The target is a GCN5 family acetyltransferase from Pseudoalteromonas: MKAETIIRKAREQDVPCLSVLSSKVWLATYAKEGVKPEYADFVVNNFNTESFLQDINSLDKTILVAEQEGILQGYLLANKQSHYQGQSEFGYEIDRLYVDAQFKGLGIGKALLQRCQNELGPKFWLYTWVENDANDFYKHLGLTNIGQLTFDFHGVKIQNWVYSSVRLA

The starting design is an 80-residue minibinder: SIVEFPAAEGDPEFQRVKALAAGTADRILAVEARMERSGAAGASREQREEDEAELKRLFRRLAMKIEMMRMAHKRNQQQQ

Modelled complex:
């Protein structure tokens, strides 16, 4: 018999695991060629203890964790004041939804999103790069593609799809 | 719509990543221009496959650097 996965709010004692898991997931997603100095600098600076403590203690942020028998399987970071194009119509932003690759396919991402909706309300939005494998996950959940966000550097466009739990009229 | 990162413009780490991103973008444009020229000139299948593979790698690197810039922007918004 296996203990069930628990979805709960993050605590300060989760911070070391949150930091390490974030680096693990980010590098697996983006650092396909290996770990370069700029990748290492980024994960060390952006997924550090101080950053997570600020987020856990912020009234504007919520971190939910998925854990089983003390093993962190994934987490979600919601930003309650970040709205798509400044409009509250599409709710709050899911800033991160990180699930360890070892535990993909177990419904953890869906469970984190459902718990987030129970805690913060039904309306949320997020975006991801158009070539990201995560797009299939969001489409499978039935989220609505509500638009694009485009980043442009020297005439090269990187396009992102925007998804929401809110259905278009 | 096109997204900018104004809160991070004074951040030296952001500026370093932005410069790397611009270099990656310049390489993408150069590879695309080369592919257009060699396509008109009848480039071999092997040449086209190599160029396509290089473009896939370069686009992934650019997307990664843009995500790094976005996170720097969000960090600097929180500190203001």

The site has an aromatic region around target W26, Y30, Y39 and F42, and a pair of strands presenting target F151, F153, V156 and I158. Binder helix 2 spans both and forms salt bridges with target E33, E93 and D95. Helix 1 rests against target F153, H154 and V156, while the binder's N-terminus makes backbone hydrogen bonds with target T150.

All structures here are models, and every effect on binding is computed from them rather than measured. Each mutant is built on the running best, initially the starting design, and substitutions always name binder residues.

## Mutant 1: L62W+M71Y

For the L62W+M71Y variant, predicted affinity falls sharply relative to the running best. Both substitutions enlarge helix 2 side chains. Binder W62 keeps the leucine's contacts with target V156 and I158 and adds F153. Binder Y71 still lies against target F42 and F47, and now hydrogen bonds to R96 and Y98. Added contacts evidently need not help. One of the rings may be too bulky, but we cannot tell which, and both are dropped.

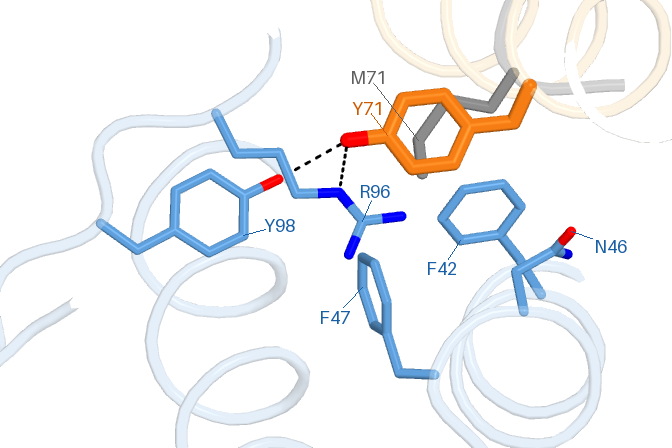
M71Y is shown with the old side chain in gray, the new one in orange, and target F42, N46, F47, R96 and Y98 in blue. Dashes in these pictures mark polar contacts in a single prediction; the discussion ignores those that don't recur across predictions.

## Mutant 2: F59N+M68V

Predicted binding with F59N+M68V holds. On helix 2, F59 leans on target V156 and I158, which the small, polar asparagine only grazes. Binder V68 keeps target F42 but lacks the methionine's reach to W26. The lost packing seems dispensable, or is offset by new contacts such as binder V17 with target F42. A tie leaves the running best unchanged.

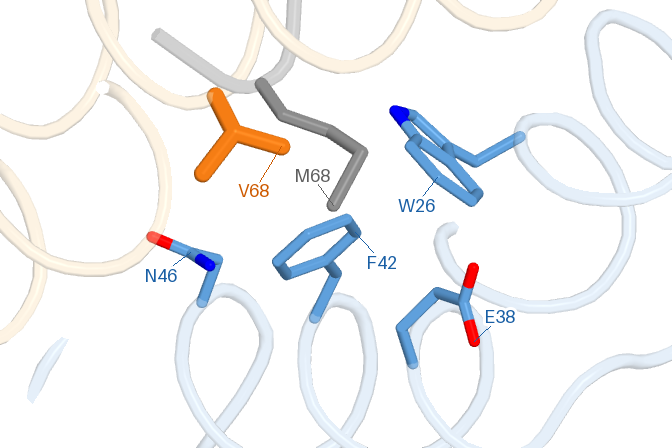
M68V is shown beside target W26, E38, F42 and N46.

## Mutant 3: I2V+F59H

The modeled complex suggests that I2V+F59H leaves binding about the same as in the running best. In the N-terminal loop, V2 gives up the isoleucine's contact with target T150, while binder H59 only brushes target W129, V156 and I158. Two polar replacements have now been tolerated at position 59, so its phenyl ring probably contributes little.

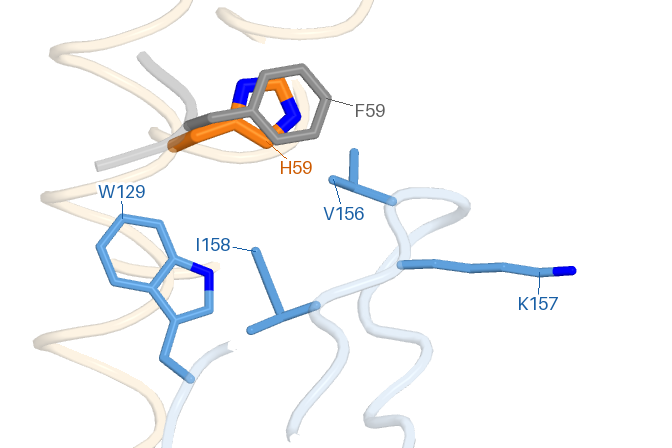
F59H is shown with target W129, V156, K157 and I158.

## Mutant 4: L29A+R75L

For the L29A+R75L variant, computed affinity stays level with the running best. Shortening L29 on helix 1 removes its contact with target V156. On helix 2, leucine replaces the hydrogen bond from R75 to target N46 with simple packing. Neither original interaction looks essential, though a new backbone hydrogen bond between binder V3 and target D152 may compensate.

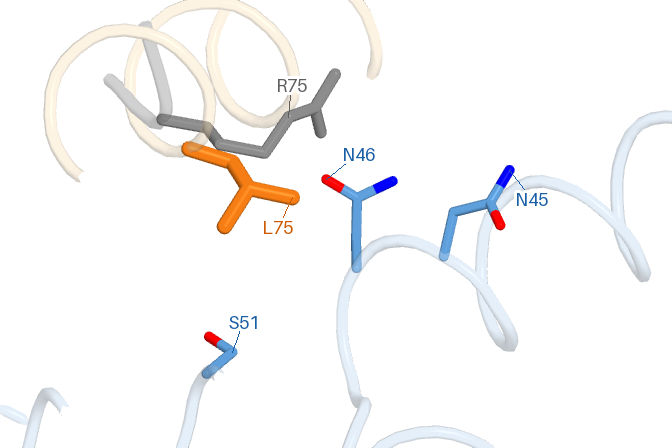
R75L is shown near target N45, N46 and S51.

## Mutant 5: M64W

Binding with M64W is predicted to hold. M64, on helix 2, sits among target W26, Y30 and Y39, and tryptophan extends that reach to E38 and F42. The aromatic region apparently has room for a large ring, but the flexible methionine seems to serve equally well, and it stays.

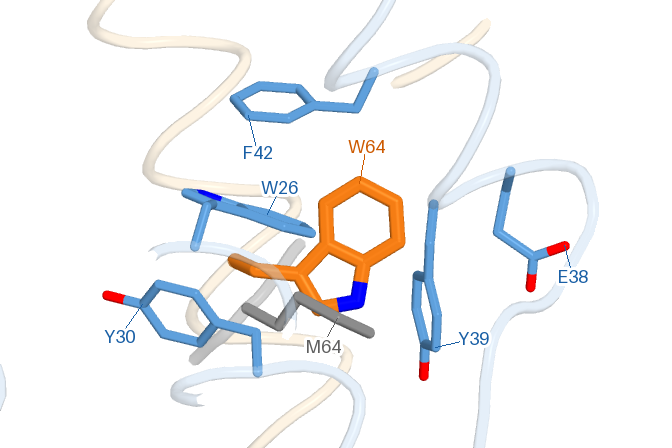
M64W is shown among target W26, Y30, E38, Y39 and F42.

## Mutant 6: S1L+A25Y

The modeled complex suggests that S1L+A25Y greatly loosens binding versus the running best. The N-terminal leucine keeps the backbone hydrogen bond to target T150 and adds contacts with Q85 and L149. On helix 1, A25 fits against target F153 and V156, whereas tyrosine meets G155 and V156. Binder A22, I28 and L29 all lose contacts, as if the ring props the helix away. That is plausible, but A25Y is not tested alone.

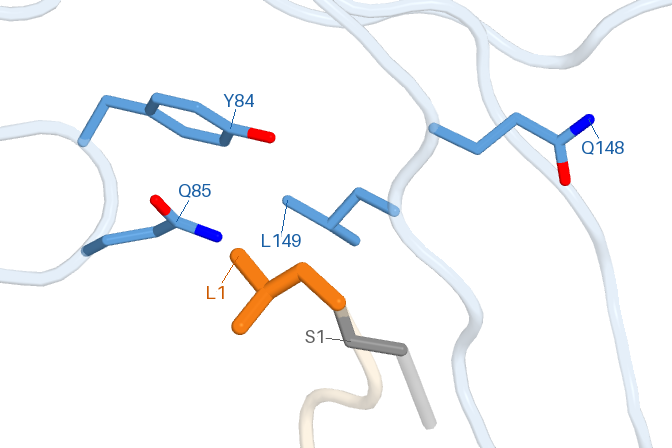
S1L is shown with target Y84, Q85, Q148 and L149.

## Mutant 7: L62A

For the L62A variant, predicted affinity stays level with the running best. Alanine still touches target I158 but loses the leucine's contact with V156. This helix 2 position therefore seems not to need a large side chain, despite facing a hydrophobic surface.

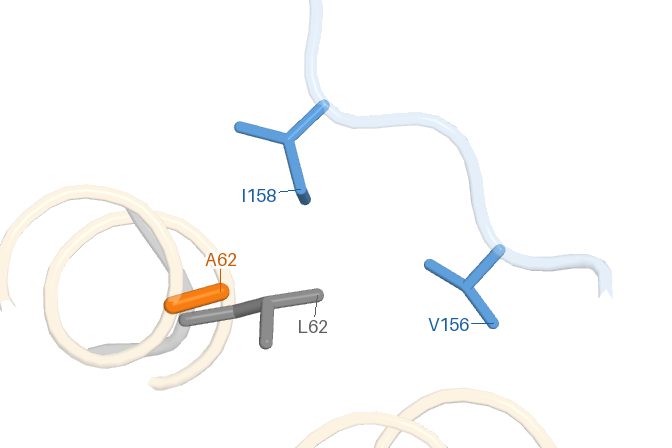
L62A is shown beside target V156 and I158.

## Mutant 8: R70P+K74N

Predicted binding with R70P+K74N worsens. On helix 2, R70 pairs with target D95 and rests on Y127, while binder K74 forms salt bridges with target E93 and D95. Proline makes no lasting contact, asparagine only skims target N79, and the binder shifts position. Lost charge pairing is a likely cause, although proline, which lacks a backbone NH, may also distort the helix.

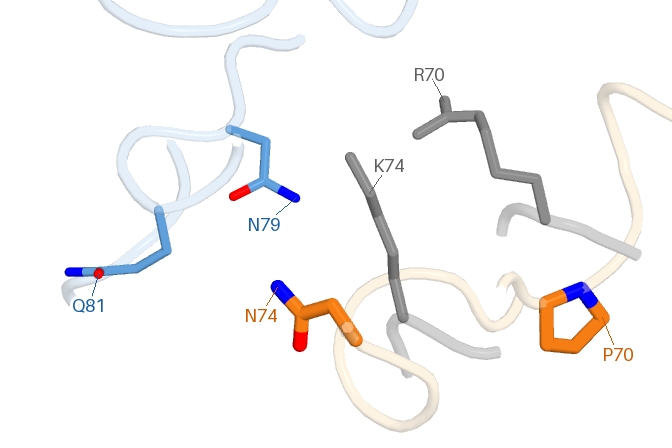
R70P+K74N is shown near target N79 and Q81, with the old binder superimposed on the new pose.

## Mutant 9: M69R

Modeling suggests that M69R loosens binding severely versus the running best. M69, on helix 2, lies against target F153. With arginine, the binder cannot be placed reliably, so there are no new contacts to interpret. A long, charged side chain may be hard to accommodate beside this hydrophobic ring.

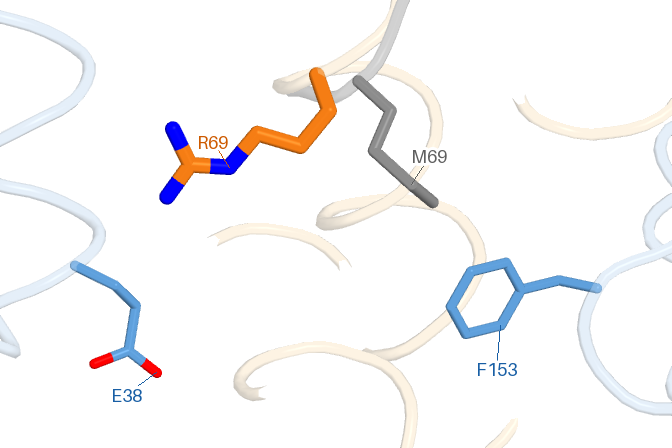
M69R is shown with target E38 and F153.

## Mutant 10: E13Y+M69S

For the E13Y+M69S variant, expected affinity stays level with the running best. On helix 1, E13 hardly reaches the target, while tyrosine meets target D41. Binder S69 loses the methionine's contact with target F153, which binder F5 now touches. Unless these gains mask a loss, M69 is dispensable, and the trouble with M69R is more likely the arginine itself. The salt bridge from binder R70 to target D95 also disappears without evident cost.

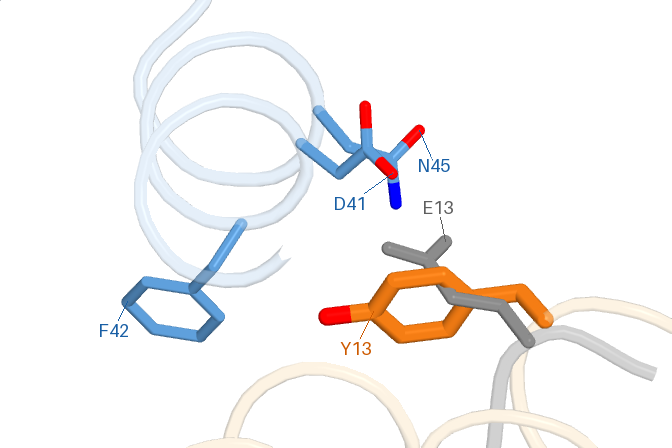
E13Y is shown near target D41, F42 and N45.

## Mutant 11: D26E

Computed binding with D26E holds. D26, on helix 1, hydrogen bonds to target H154, while the longer glutamate finds no stable partner. The bond seems worth little, perhaps because water can replace it. The starting design is still the running best.

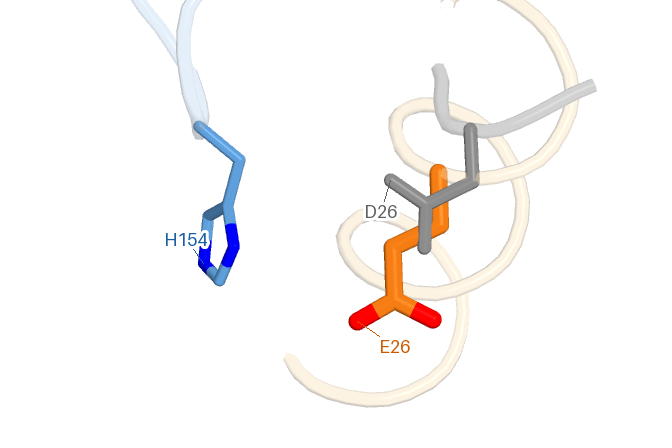
D26E is shown beside target H154.

## Mutant 12: E67D

The modeled complex suggests that E67D tightens binding versus the running best. E67, on helix 2, rests against target Y30. Aspartate keeps that contact and adds a hydrogen bond to target W26. The charge is unchanged, so geometry is the likely explanation: being one methylene shorter may line the carboxylate up with the indole NH. Binder R57 also gains a salt bridge with target E33, and binder M68 reaches target Y39. E67D is carried forward.

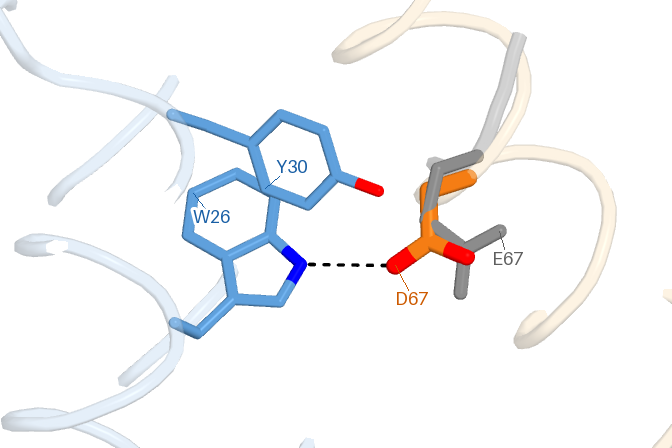
E67D is shown with target W26 and Y30.

## Mutant 13: A25V+R60M

For the A25V+R60M variant, predicted affinity stays level with the new running best. Binder V25 keeps the alanine's contacts with target F153 and V156, so a modest increase in size appears to fit. On helix 2, R60 lies along target K32 and W129, and methionine along Y30 and W129. Nonpolar packing may matter more there than charge. Neither substitution is kept.

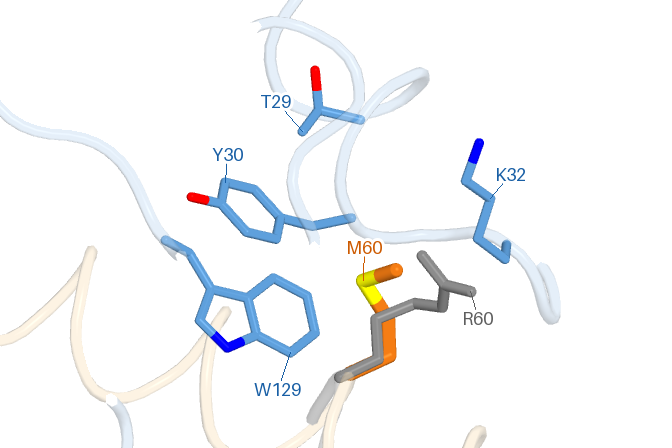
R60M is shown among target T29, Y30, K32 and W129.

## Mutant 14: K65Y+I66K

Predicted binding with K65Y+I66K improves. On helix 2, K65 has no consistent partner, whereas tyrosine hydrogen bonds to target E38. Next door, lysine keeps the isoleucine's contacts with target F151 and F153, presumably through its aliphatic stem, but loses I158. The new hydrogen bond is an appealing explanation, though neither substitution is tested alone. The gain comes even as binder R57 loses its salt bridge with target E33. Both substitutions join E67D in the running best.

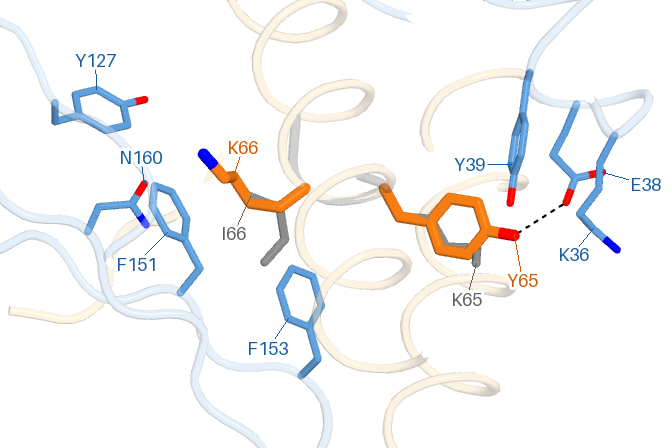
K65Y+I66K is shown with target residues including E38, Y39, F151 and F153.

## Mutant 15: A22Y+R61E

The modeled complex suggests that A22Y+R61E makes little difference to binding versus the running best. On helix 1, tyrosine extends the alanine's contact with target H154 to F153. On helix 2, reversing the charge of R61 breaks its salt bridge with target E33, leaving only glancing contacts with K36 and Y39. Either both effects are small or they cancel, and the pair is not kept.

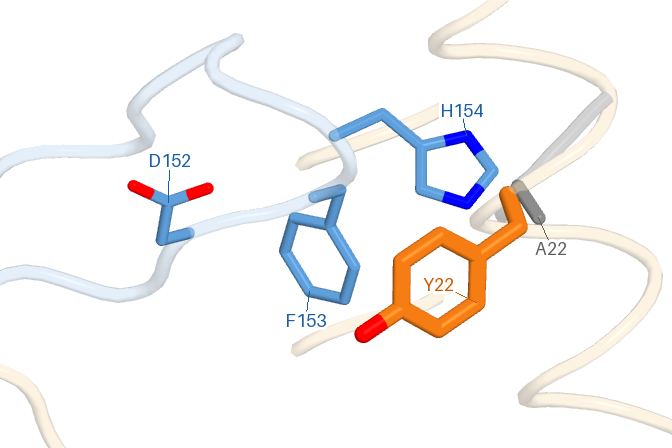
A22Y is shown beside target D152, F153 and H154.

## Mutant 16: E13Q

For the E13Q variant, computed affinity stays level with the running best. Binder E13 only skirts target F42, N45 and N46, and glutamine just grazes N45. Charge seems unimportant at this peripheral helix 1 position, and E13 stays.

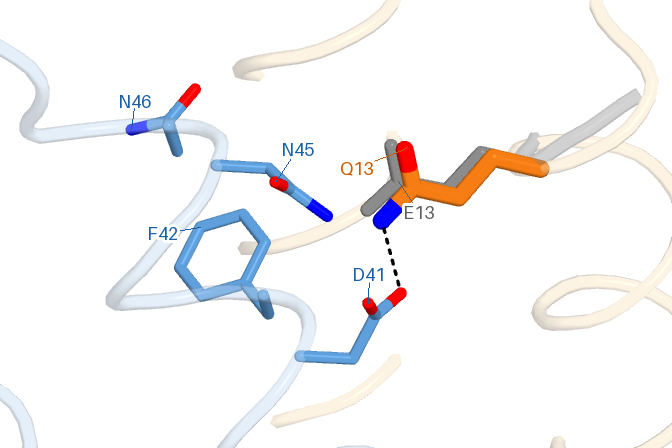
E13Q is shown near target D41, F42, N45 and N46.

## Mutant 17: A22D+A72R

Binding with A22D+A72R is predicted to improve. On helix 1, D22 touches target H154 as alanine does, and position 72 on helix 2 makes no sustained contact before or after. The direct contacts therefore do not explain the gain. It may be indirect, since binder Y65 now meets target Y39, binder M71 meets target N46, and binder R75 hydrogen bonds to target Q54. Neither substitution can be credited alone, and both are kept.

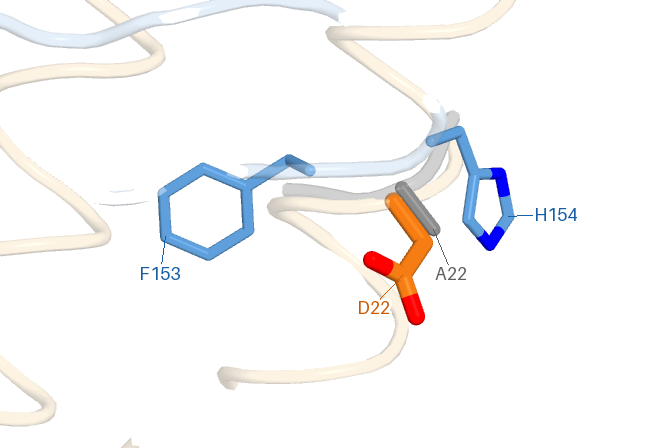
A22D is shown with target F153 and H154.

## The overall best and the target's preferences

The best design carries A22D+K65Y+I66K+E67D+A72R and is predicted to bind far better than the start, with a confidently modeled interface: SIVEFPAAEGDPEFQRVKALADGTADRILAVEARMERSGAAGASREQREEDEAELKRLFRRLAMYKDMMRMRHKRNQQQQ

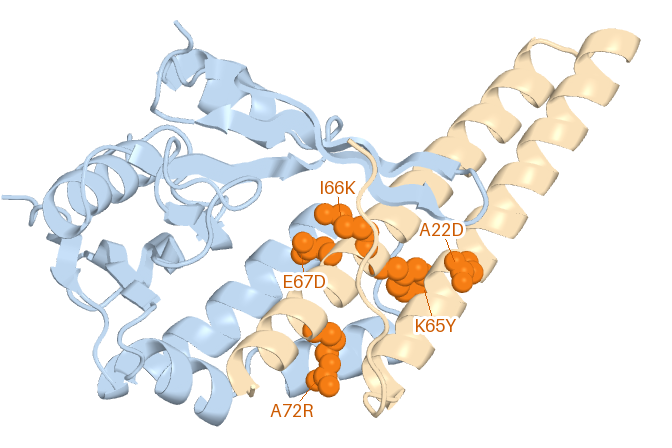
The whole final complex is shown with the target in pale blue, the binder in pale orange, and side chains that differ from the start as orange spheres.

The predictions favor an interface carried by binder helix 2. Facing the target's aromatic region, the best design keeps flexible hydrophobic residues at 64, 68 and 71, with tryptophan tolerated at 64 and valine at 68. Among them, position 67 does better with a short acid that can hydrogen bond to target W26, the only gain traced to a single substitution. Binder Y65 and K66 are favored as a pair, offering a hydroxyl to target E38 and a long stem to target F151 and F153. Binder D22 and R72 are also favored together, for less clear reasons.

Basic residues at binder 70 and 74 suit the acidic patch at target E93 and D95. Along the target's strands, the models retain backbone pairing from the binder's N-terminus and a small residue, alanine or valine, at binder 25. Binder positions 13, 26, 29, 59 and 60 appear more forgiving, and 62 and 69 accept small side chains.

The clearest thing to avoid is arginine at binder 69. The predictions also disfavor R70P+K74N and, more strongly, the bulky pairs L62W+M71Y and S1L+A25Y, although the blame within each pair remains unresolved.